Designing a minibinder against nuclear transport factor 2

The target is nuclear transport factor 2.

Target sequence: MGDKPIWEQIGSSFIQHYYQLFDNDRTQLGAIYIDASCLTWEGQQFQGKAAIVEKLSSLPFQKIQHSITAQDHQPTPDSCIISMVADEDPIMGFHQMFLLKNINDAWVCTNDMFRLALHNFG

Starting binder sequence: GEESYEEEWKRAAKESGDPEYERFYRKFKKPLRKAEEEGDDIRKIAMFDLNGKDYAFYYVRNESYYDEDVSEEDIREYRRFMRRKIREMLRAR

Structure prediction before any mutation:
């Protein structure tokens, strides 16, 4: 077992934290976004921390369990991290991409794109 | 009291007033009940409200439970239905 690259460590730690908040208390997601952040959610655009948290916290889930089957992480030339998540579930499958930036010694998400996966199921 | 997955689904389907959802409950309830009685893996995919209708989606991971009671097309139709409702919920304001 070798050491993972630092961007994989940071990216995977962010993903774990993100879905823990998402699944347990979406009102706390504000700490991971900034006023400059942008979310595209199933084709709908949300600009800024407040709009993003309002959308995510308003989702009427009573219970949801994410099943992350794959993650990919890349460093960018400007010292950010691209992290991509895939869930291959035939019903709840999705892709989500995060752009992570270190601001004041904290990794925050400046760009977030989410879409349910397209399937051959119809 | 204790409520089985099948009983929870039955209540949700009846209270939903969604005939399409009730039809899937009726078609898939026997495989679900059998899998639960045998202690096999059942996925509770999501529970949510959409336009005043409550949905609770279950799926038996070992699809052989479906062989006697549902066709492959029924399974595809159910998956499409669940995904459509989940997408509607994700896009709701």
């Amino acid at each position: 077992m070798g050491d993972k690259p630092i961007w994989e460590q940071i990216g995977s730690s962010f993903i774990q934290h993100y879905y823990q908040l998402f699944d347990n208390d979406r009102t706390q997601l504000g700490a991971i976004y900034i006023d400059a952040s942008c979310l595209t959610w199933e084709g709908q655009q949300f600009q800024g921390k407040a709009a993003i948290v309002e959308k995510l916290s308003s989702l009427p889930f009573q219970k949801i369990q994410h099943s992350i089957t794959a993650q990919d992480h890349q460093p960018t030339p400007d010292s950010c991290i691209i992290s991509m998540v895939a869930d291959e579930d035939p019903i709840m499958g999705f892709h989500q991409m995060f752009l992570l930036k270190n601001i004041n010694d904290a990794w925050v998400c400046t760009n977030d794109m989410f879409r349910l996966a397209l399937h051959n199921f119809g | 009291g204790e409520e089985s997955y099948e009983e929870e689904w039955k209540r949700a389907a009846k209270e939903s007033g969604d005939p399409e959802y009730e039809r899937f409950y009726r078609k898939f309830k026997k495989p679900l009940r059998k899998a639960e009685e045998e202690g096999d893996d059942i996925r509770k995919i999501a529970m949510f409200d959409l336009n005043g209708k409550d949905y609770a989606f279950y799926y038996v991971r070992n699809e052989s439970y479906y062989d006697e009671d549902v066709s492959e097309e029924d399974i595809r139709e159910y998956r499409r239905f669940m995904r459509r409702k989940i997408r509607e919920m994700l896009r709701a304001r």

All structures and binding outcomes here are computed predictions, not experimental measurements.

Round 1. As a result of R76L/R80Y/A92E, predicted affinity toward the target drops. In the starting binder, Arg76 on helix 3 only grazes target Phe121, while Arg80 lies against that residue and hydrogen-bonds to its backbone. Binder Ala92, in the terminal loop, bonds through its backbone to target Lys55. The variant cannot be placed reliably on the target, and no single substitution can be blamed. The starting sequence remains the working design.

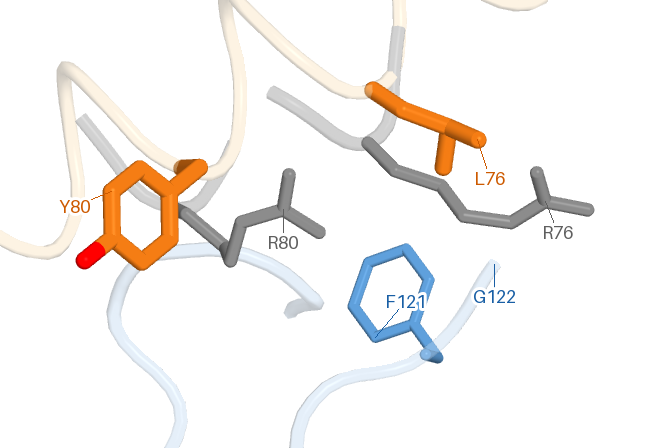
R80Y and R76L near target Phe121 and Gly122, with old side chains in gray, new ones in orange and target residues in blue. In every panel, a dashed line is a polar contact in that particular model; the description keeps to bonds found in a majority of the models.

Round 2. If the binder undergoes M89F, its complex with the target is expected to form less readily. Binder Met89, late in helix 3, rests against target Pro60 and Phe61. Phenylalanine is also hydrophobic, but its rigid ring may not settle where a flexible methionine can. That remains an inference, since the variant has no dependable bound structure.

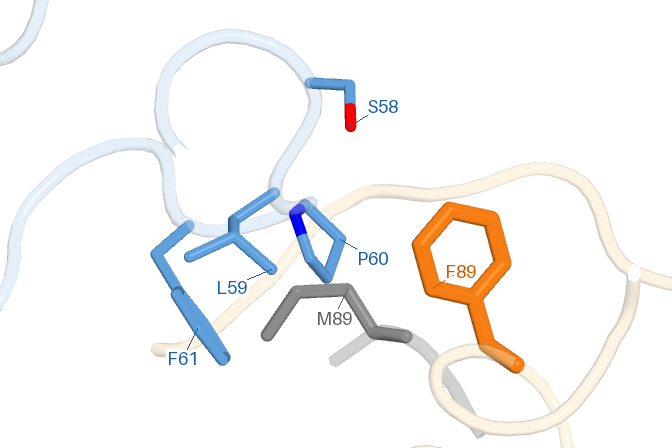
M89F beside target Ser58, Leu59, Pro60 and Phe61.

Round 3. The predicted effect of M89R on binding is negative. Arginine is flexible, but it brings a longer, charged side chain to the nonpolar rings of target Pro60 and Phe61, which would offer little compensation for stripping water from the charge. The variant's contacts are again uncertain, and Met89 stays in the binder.

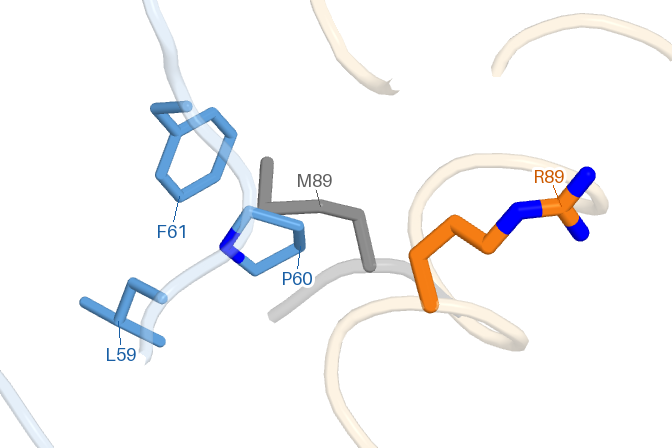
M89R beside target Leu59, Pro60 and Phe61.

Round 4. F48L/D49E/R79E within the binding region is predicted to disfavor binding. On binder strand 1, Phe48 touches target Phe61 and Asp49 shares a backbone hydrogen bond with target Pro60. On helix 3, binder Arg79 leans on target Pro90 and Ile91. Removing a ring or shortening the arginine and reversing its charge could cost packing, but no trustworthy complex emerges and the effects cannot be separated.

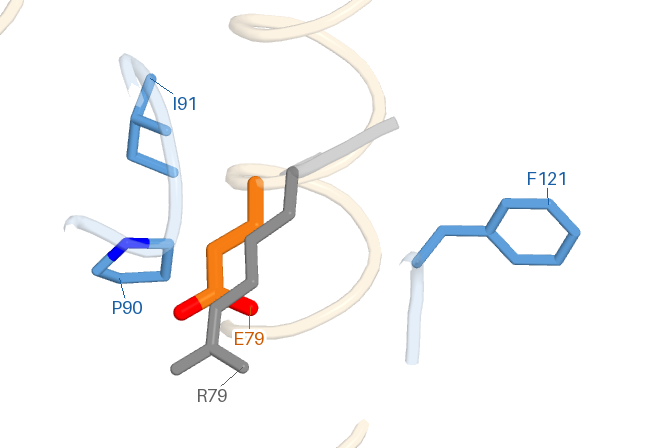
R79E near target Pro90, Ile91 and Phe121.

Round 5. The modelled grip of the R43K/D49N/M82Q variant on the target tightens. On binder strand 1, Lys43 keeps the arginine's salt bridge to target Asp89 and adds a hydrogen bond to target Ser67. Binder Asn49 preserves the backbone bond to target Pro60, and binder Gln82, on helix 3, meets target Ile91 as methionine did. Elsewhere, binder Ala92 gains contact with target Pro60, while binder Arg87 loses its salt bridge to target Glu42. The lysine's new bond may help, but it is not tested alone. All three substitutions enter the working design.

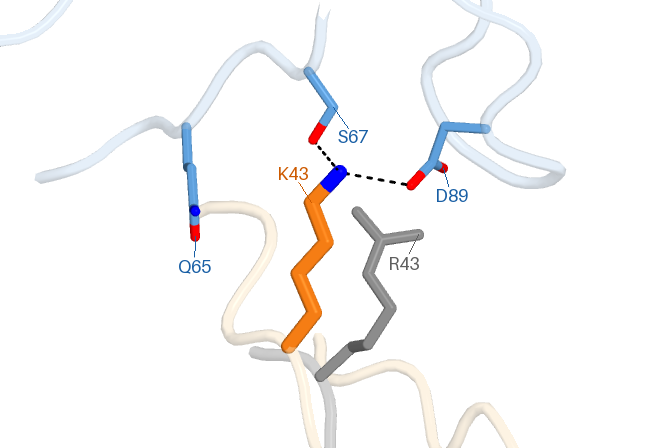
R43K with target Gln65, Ser67 and Asp89.

Round 6. In the A46T variant, the binder's predicted hold on the target is weaker. Binder Ala46 sits within strand 1, against target Ile64. Threonine trades that contact for a hydrogen bond to the backbone of target Lys63, and its neighbours suffer: binder Lys43 loses target Ser67, binder Lys44 leaves target Lys63, and binder Ile45 loses its backbone bond to target Gln65. The larger, branched side chain probably nudges the paired strands out of alignment.

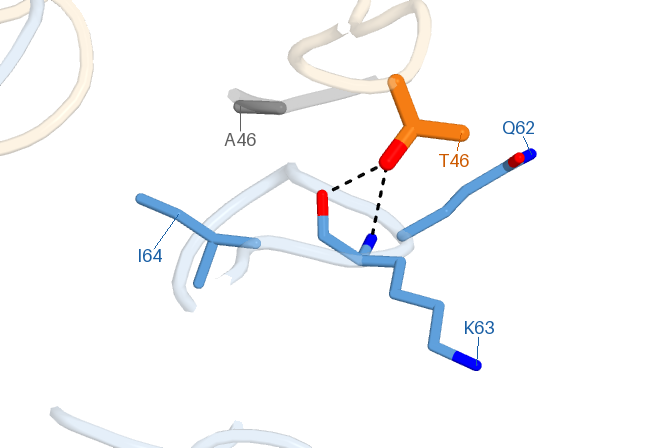
A46T with target Gln62, Lys63 and Ile64.

Round 7. As a result of R87Q, predicted affinity is neither appreciably gained nor lost. Binder Arg87, on helix 3, lies across target Leu116 and Leu118. Glutamine keeps the first contact, gives up the second and hydrogen-bonds to target Glu42. The new polar bond may roughly offset the lost packing. The working design retains arginine.

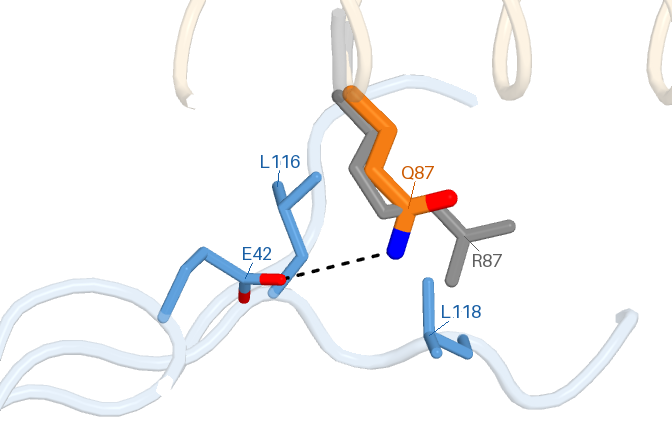
R87Q with target Glu42, Leu116 and Leu118.

Round 8. If the binder undergoes Q82N, the complex is expected to form far less readily. Asparagine keeps the amide but is one methylene shorter. Both methionine and glutamine reach target Ile91 from this position, so length may matter more than polarity. The variant has no reliable placement, however, so its contacts cannot explain why the loss is so large.

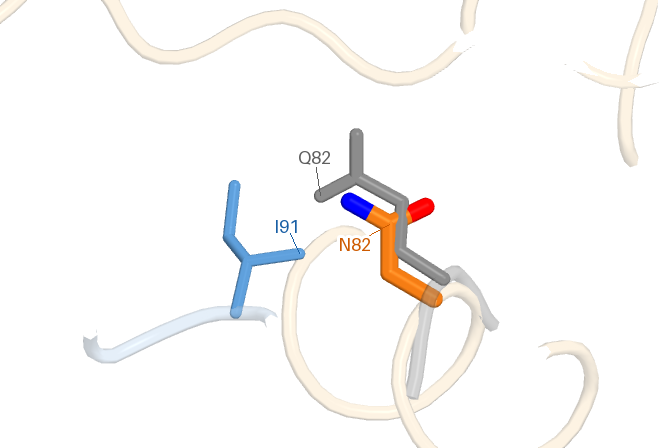
Q82N beside target Ile91.

Round 9. The computed effect of R83E on binding is negative. Binder Arg83, on helix 3, hydrogen-bonds to the backbone of target Pro90 and touches target Ile91 and Leu118. Glutamate keeps Leu118 but otherwise turns to target Phe121 and a hydrogen bond with target Asn120. Contacts shift elsewhere too, with binder Ala46 moving from target Ile64 to Phe61. A carboxylate cannot donate a hydrogen bond to proline's carbonyl, which may account for the setback.

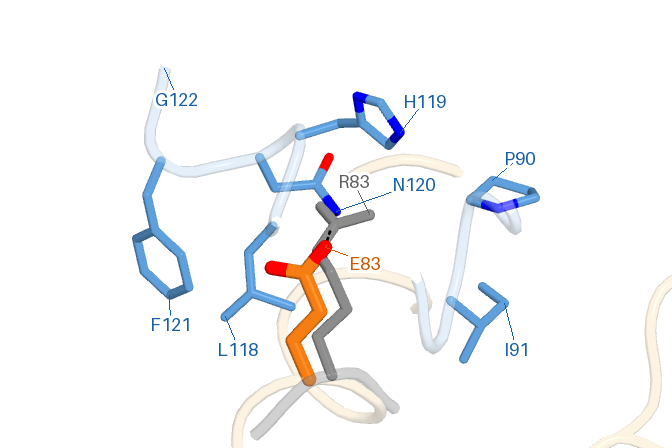
R83E among target Pro90, Ile91, Leu118, Asn120 and Phe121.

Round 10. A46L within the binder's first strand is predicted to disfavor binding. Leucine keeps alanine's contact with target Ile64 and also reaches target Phe61 and Met92. Yet binder Ile45 loses both its backbone bond to target Gln65 and its contact with target Met92, and binder Lys43 loses target Ser67. As with threonine, added bulk seems to disturb the strand pairing, and the extra hydrophobic contact does not appear to repay it.

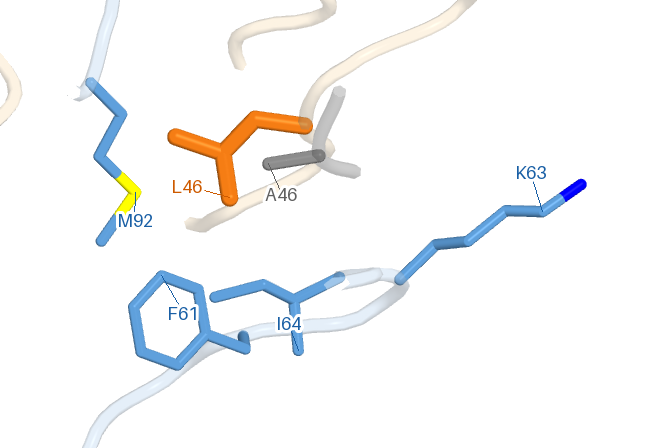
A46L among target Phe61, Lys63, Ile64 and Met92.

Round 11. The modelled grip of the M89W variant loosens sharply. Methionine's fit against target Pro60 and Phe61 gives way to a complex too uncertain to interpret. Phenylalanine, arginine and tryptophan all fare worse here, and the bulkiest brings a large loss, suggesting that this spot suits a slim, flexible, nonpolar side chain.

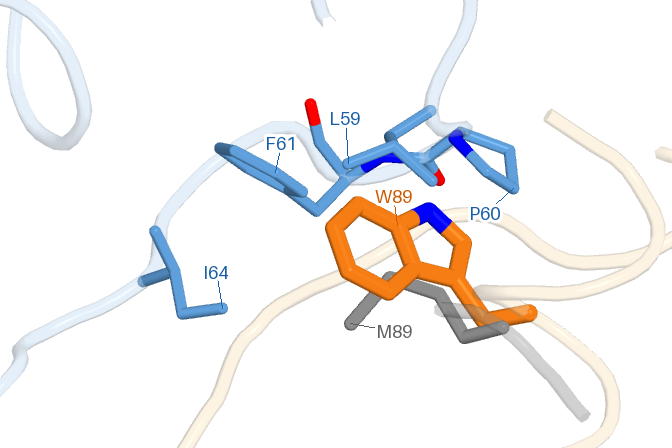
M89W laid onto the earlier design's pose, near target Leu59, Pro60, Phe61 and Ile64.

Round 12. In the K44Y variant, the binder's predicted hold is stronger. Binder Lys44, on strand 1, lies against target Lys63, putting like charges together. Tyrosine keeps that contact without the charge and extends to target Gln65. Binder Glu8, on helix 1, now forms a salt bridge with target Lys63, while binder Met47 and Tyr59 gain contact with target Gln62 and Asp89, respectively. Exchanging repulsion for attraction is a plausible explanation. K44Y joins the working design.

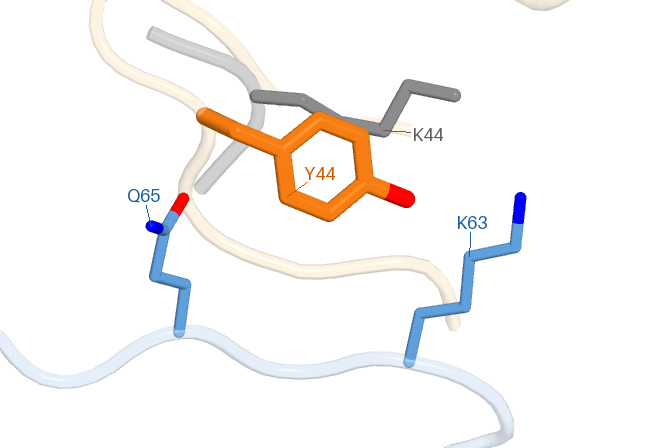
K44Y with target Lys63 and Gln65.

Round 13. As a result of A46T, now alongside binder Tyr44, much predicted affinity is lost. Threonine again leaves target Ile64 and bonds to the backbone of target Lys63, this time also touching target Phe61 and Met92. Binder Ile86 gains target Ile91, but two recent contacts disappear: binder Tyr44 with target Gln65, and binder Tyr59 with target Asp89. The larger residue seems to undo part of the improved fit.

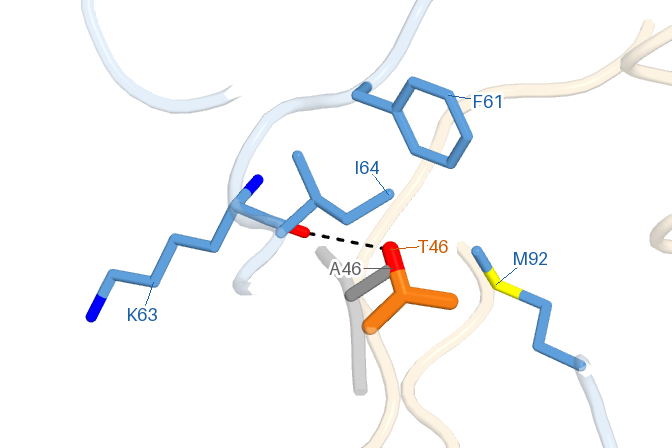
A46T among target Phe61, Lys63, Ile64 and Met92.

Round 14. If the binder undergoes Y59H, its complex is expected to form more readily. Binder Tyr59, on strand 2, rests on the target loop of Asp89, Pro90 and Ile91. Histidine's smaller ring stays against the latter two and hydrogen-bonds to the aspartate, which may suit a loop that is part acidic and part nonpolar. Binder Lys43 also gains a salt bridge to target Asp87 and packing against target Asp89, and binder Ile86 reaches target Leu116. Y59H is carried into the working design.

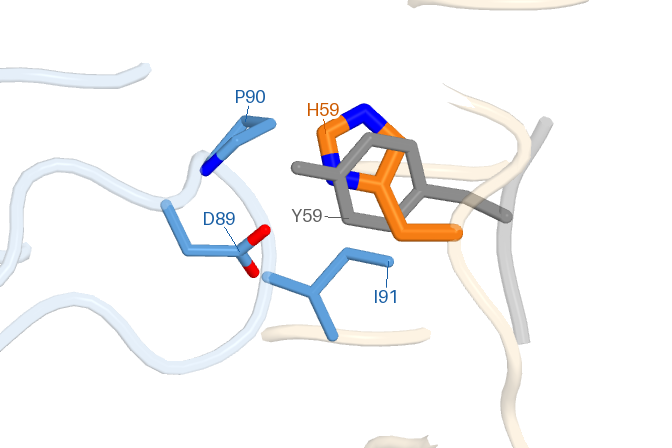
Y59H with target Asp89, Pro90 and Ile91.

Round 15. The predicted effect of A46T/F48V/R83P on binding is negative. Binder Thr46 leaves target Ile64 and forms backbone bonds with target Gln62 and Lys63. Binder Val48 gives up phenylalanine's contact with target Phe61 and pairs with target Pro60, while the backbone bond to target Gln65 passes from binder Ile45 to Tyr44. This pattern suggests that the strand slips by one residue. On helix 3, binder Pro83 only brushes target Pro90 and Phe121, losing arginine's hydrogen bond and broad packing, and proline also tends to distort helices. Any of these changes could contribute.

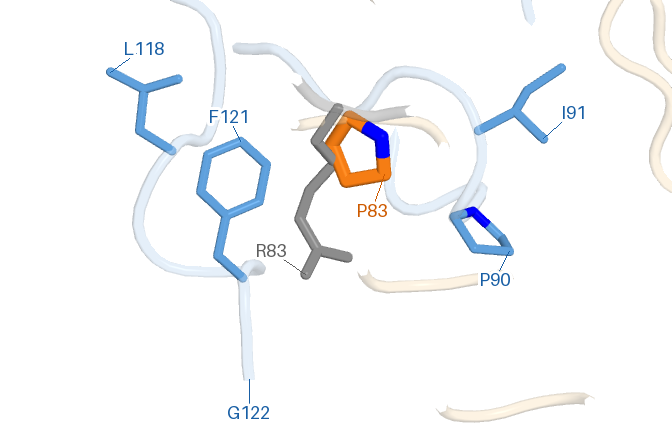
R83P near target Pro90, Ile91, Leu118 and Phe121.

Round 16. A46T alone, within the updated binding region, is predicted to strongly disfavor binding. Threonine exchanges target Ile64 for contact with target Phe61 and a bond to the backbone of target Lys63. Despite some new contacts elsewhere, hydrogen bonds break along the strand, between binder Lys43, Ile45 and Phe48 and target Ser67, Gln65 and Gln62, respectively. This again suggests little room beyond alanine's methyl group, and the working design keeps Ala46.

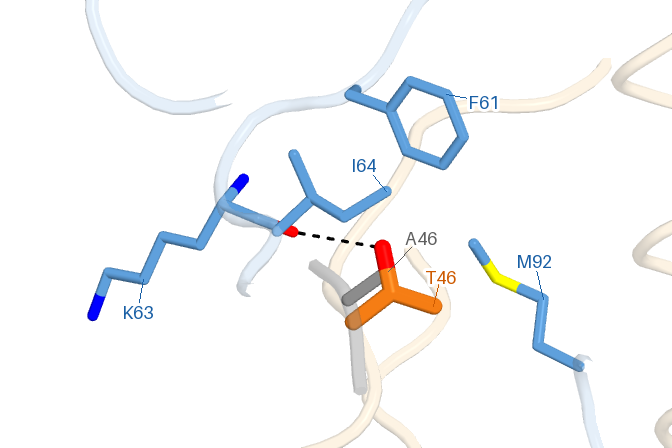
A46T near target Phe61, Lys63, Ile64 and Met92.

The best design overall is the one from round 14, carrying R43K/K44Y/D49N/Y59H/M82Q. It is predicted to bind far better than the starting design, and its interface is modelled with confidence.

Final binder sequence: GEESYEEEWKRAAKESGDPEYERFYRKFKKPLRKAEEEGDDIKYIAMFNLNGKDYAFYHVRNESYYDEDVSEEDIREYRRFQRRKIREMLRAR

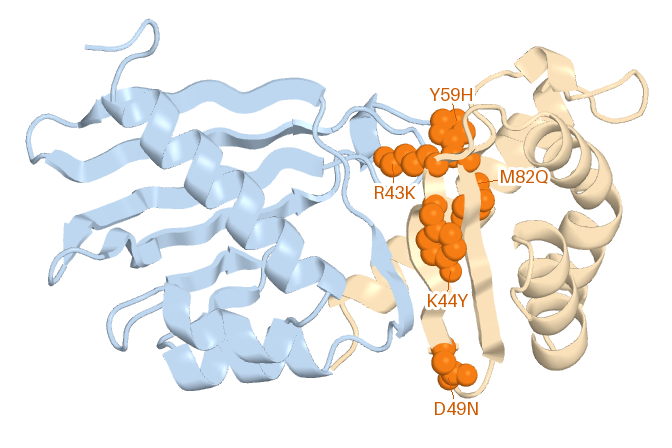
The whole final complex, with the target in pale blue, the binder in pale orange and side chains that differ from the start as orange spheres.

The predictions favor a binder whose first strand pairs, backbone to backbone, with the target from Pro60 to Gln65. Along that strand, they favor a small alanine at position 46 and an uncharged tyrosine at 44 beside target Lys63, with hydrophobic Ile45 and Phe48 supplying packing. Binder Lys43 and His59 offer a positive charge and a hydrogen-bonding ring to the acidic patch at target Asp87 and Asp89.

On binder helix 3, the predictions favor a side chain at 82 long enough to reach target Ile91, arginine at 83 for the backbone of target Pro90, and flexible methionine at 89. Binder Ile86 and Leu90, never varied, cover nonpolar target residues including Trp41, Met92, Phe114 and Leu116, while position 87 accepts arginine or glutamine. The binder changes predicted to be worth avoiding are added bulk at 46, a shorter side chain at 82, an acid at 83, and aromatic rings or arginine at 89.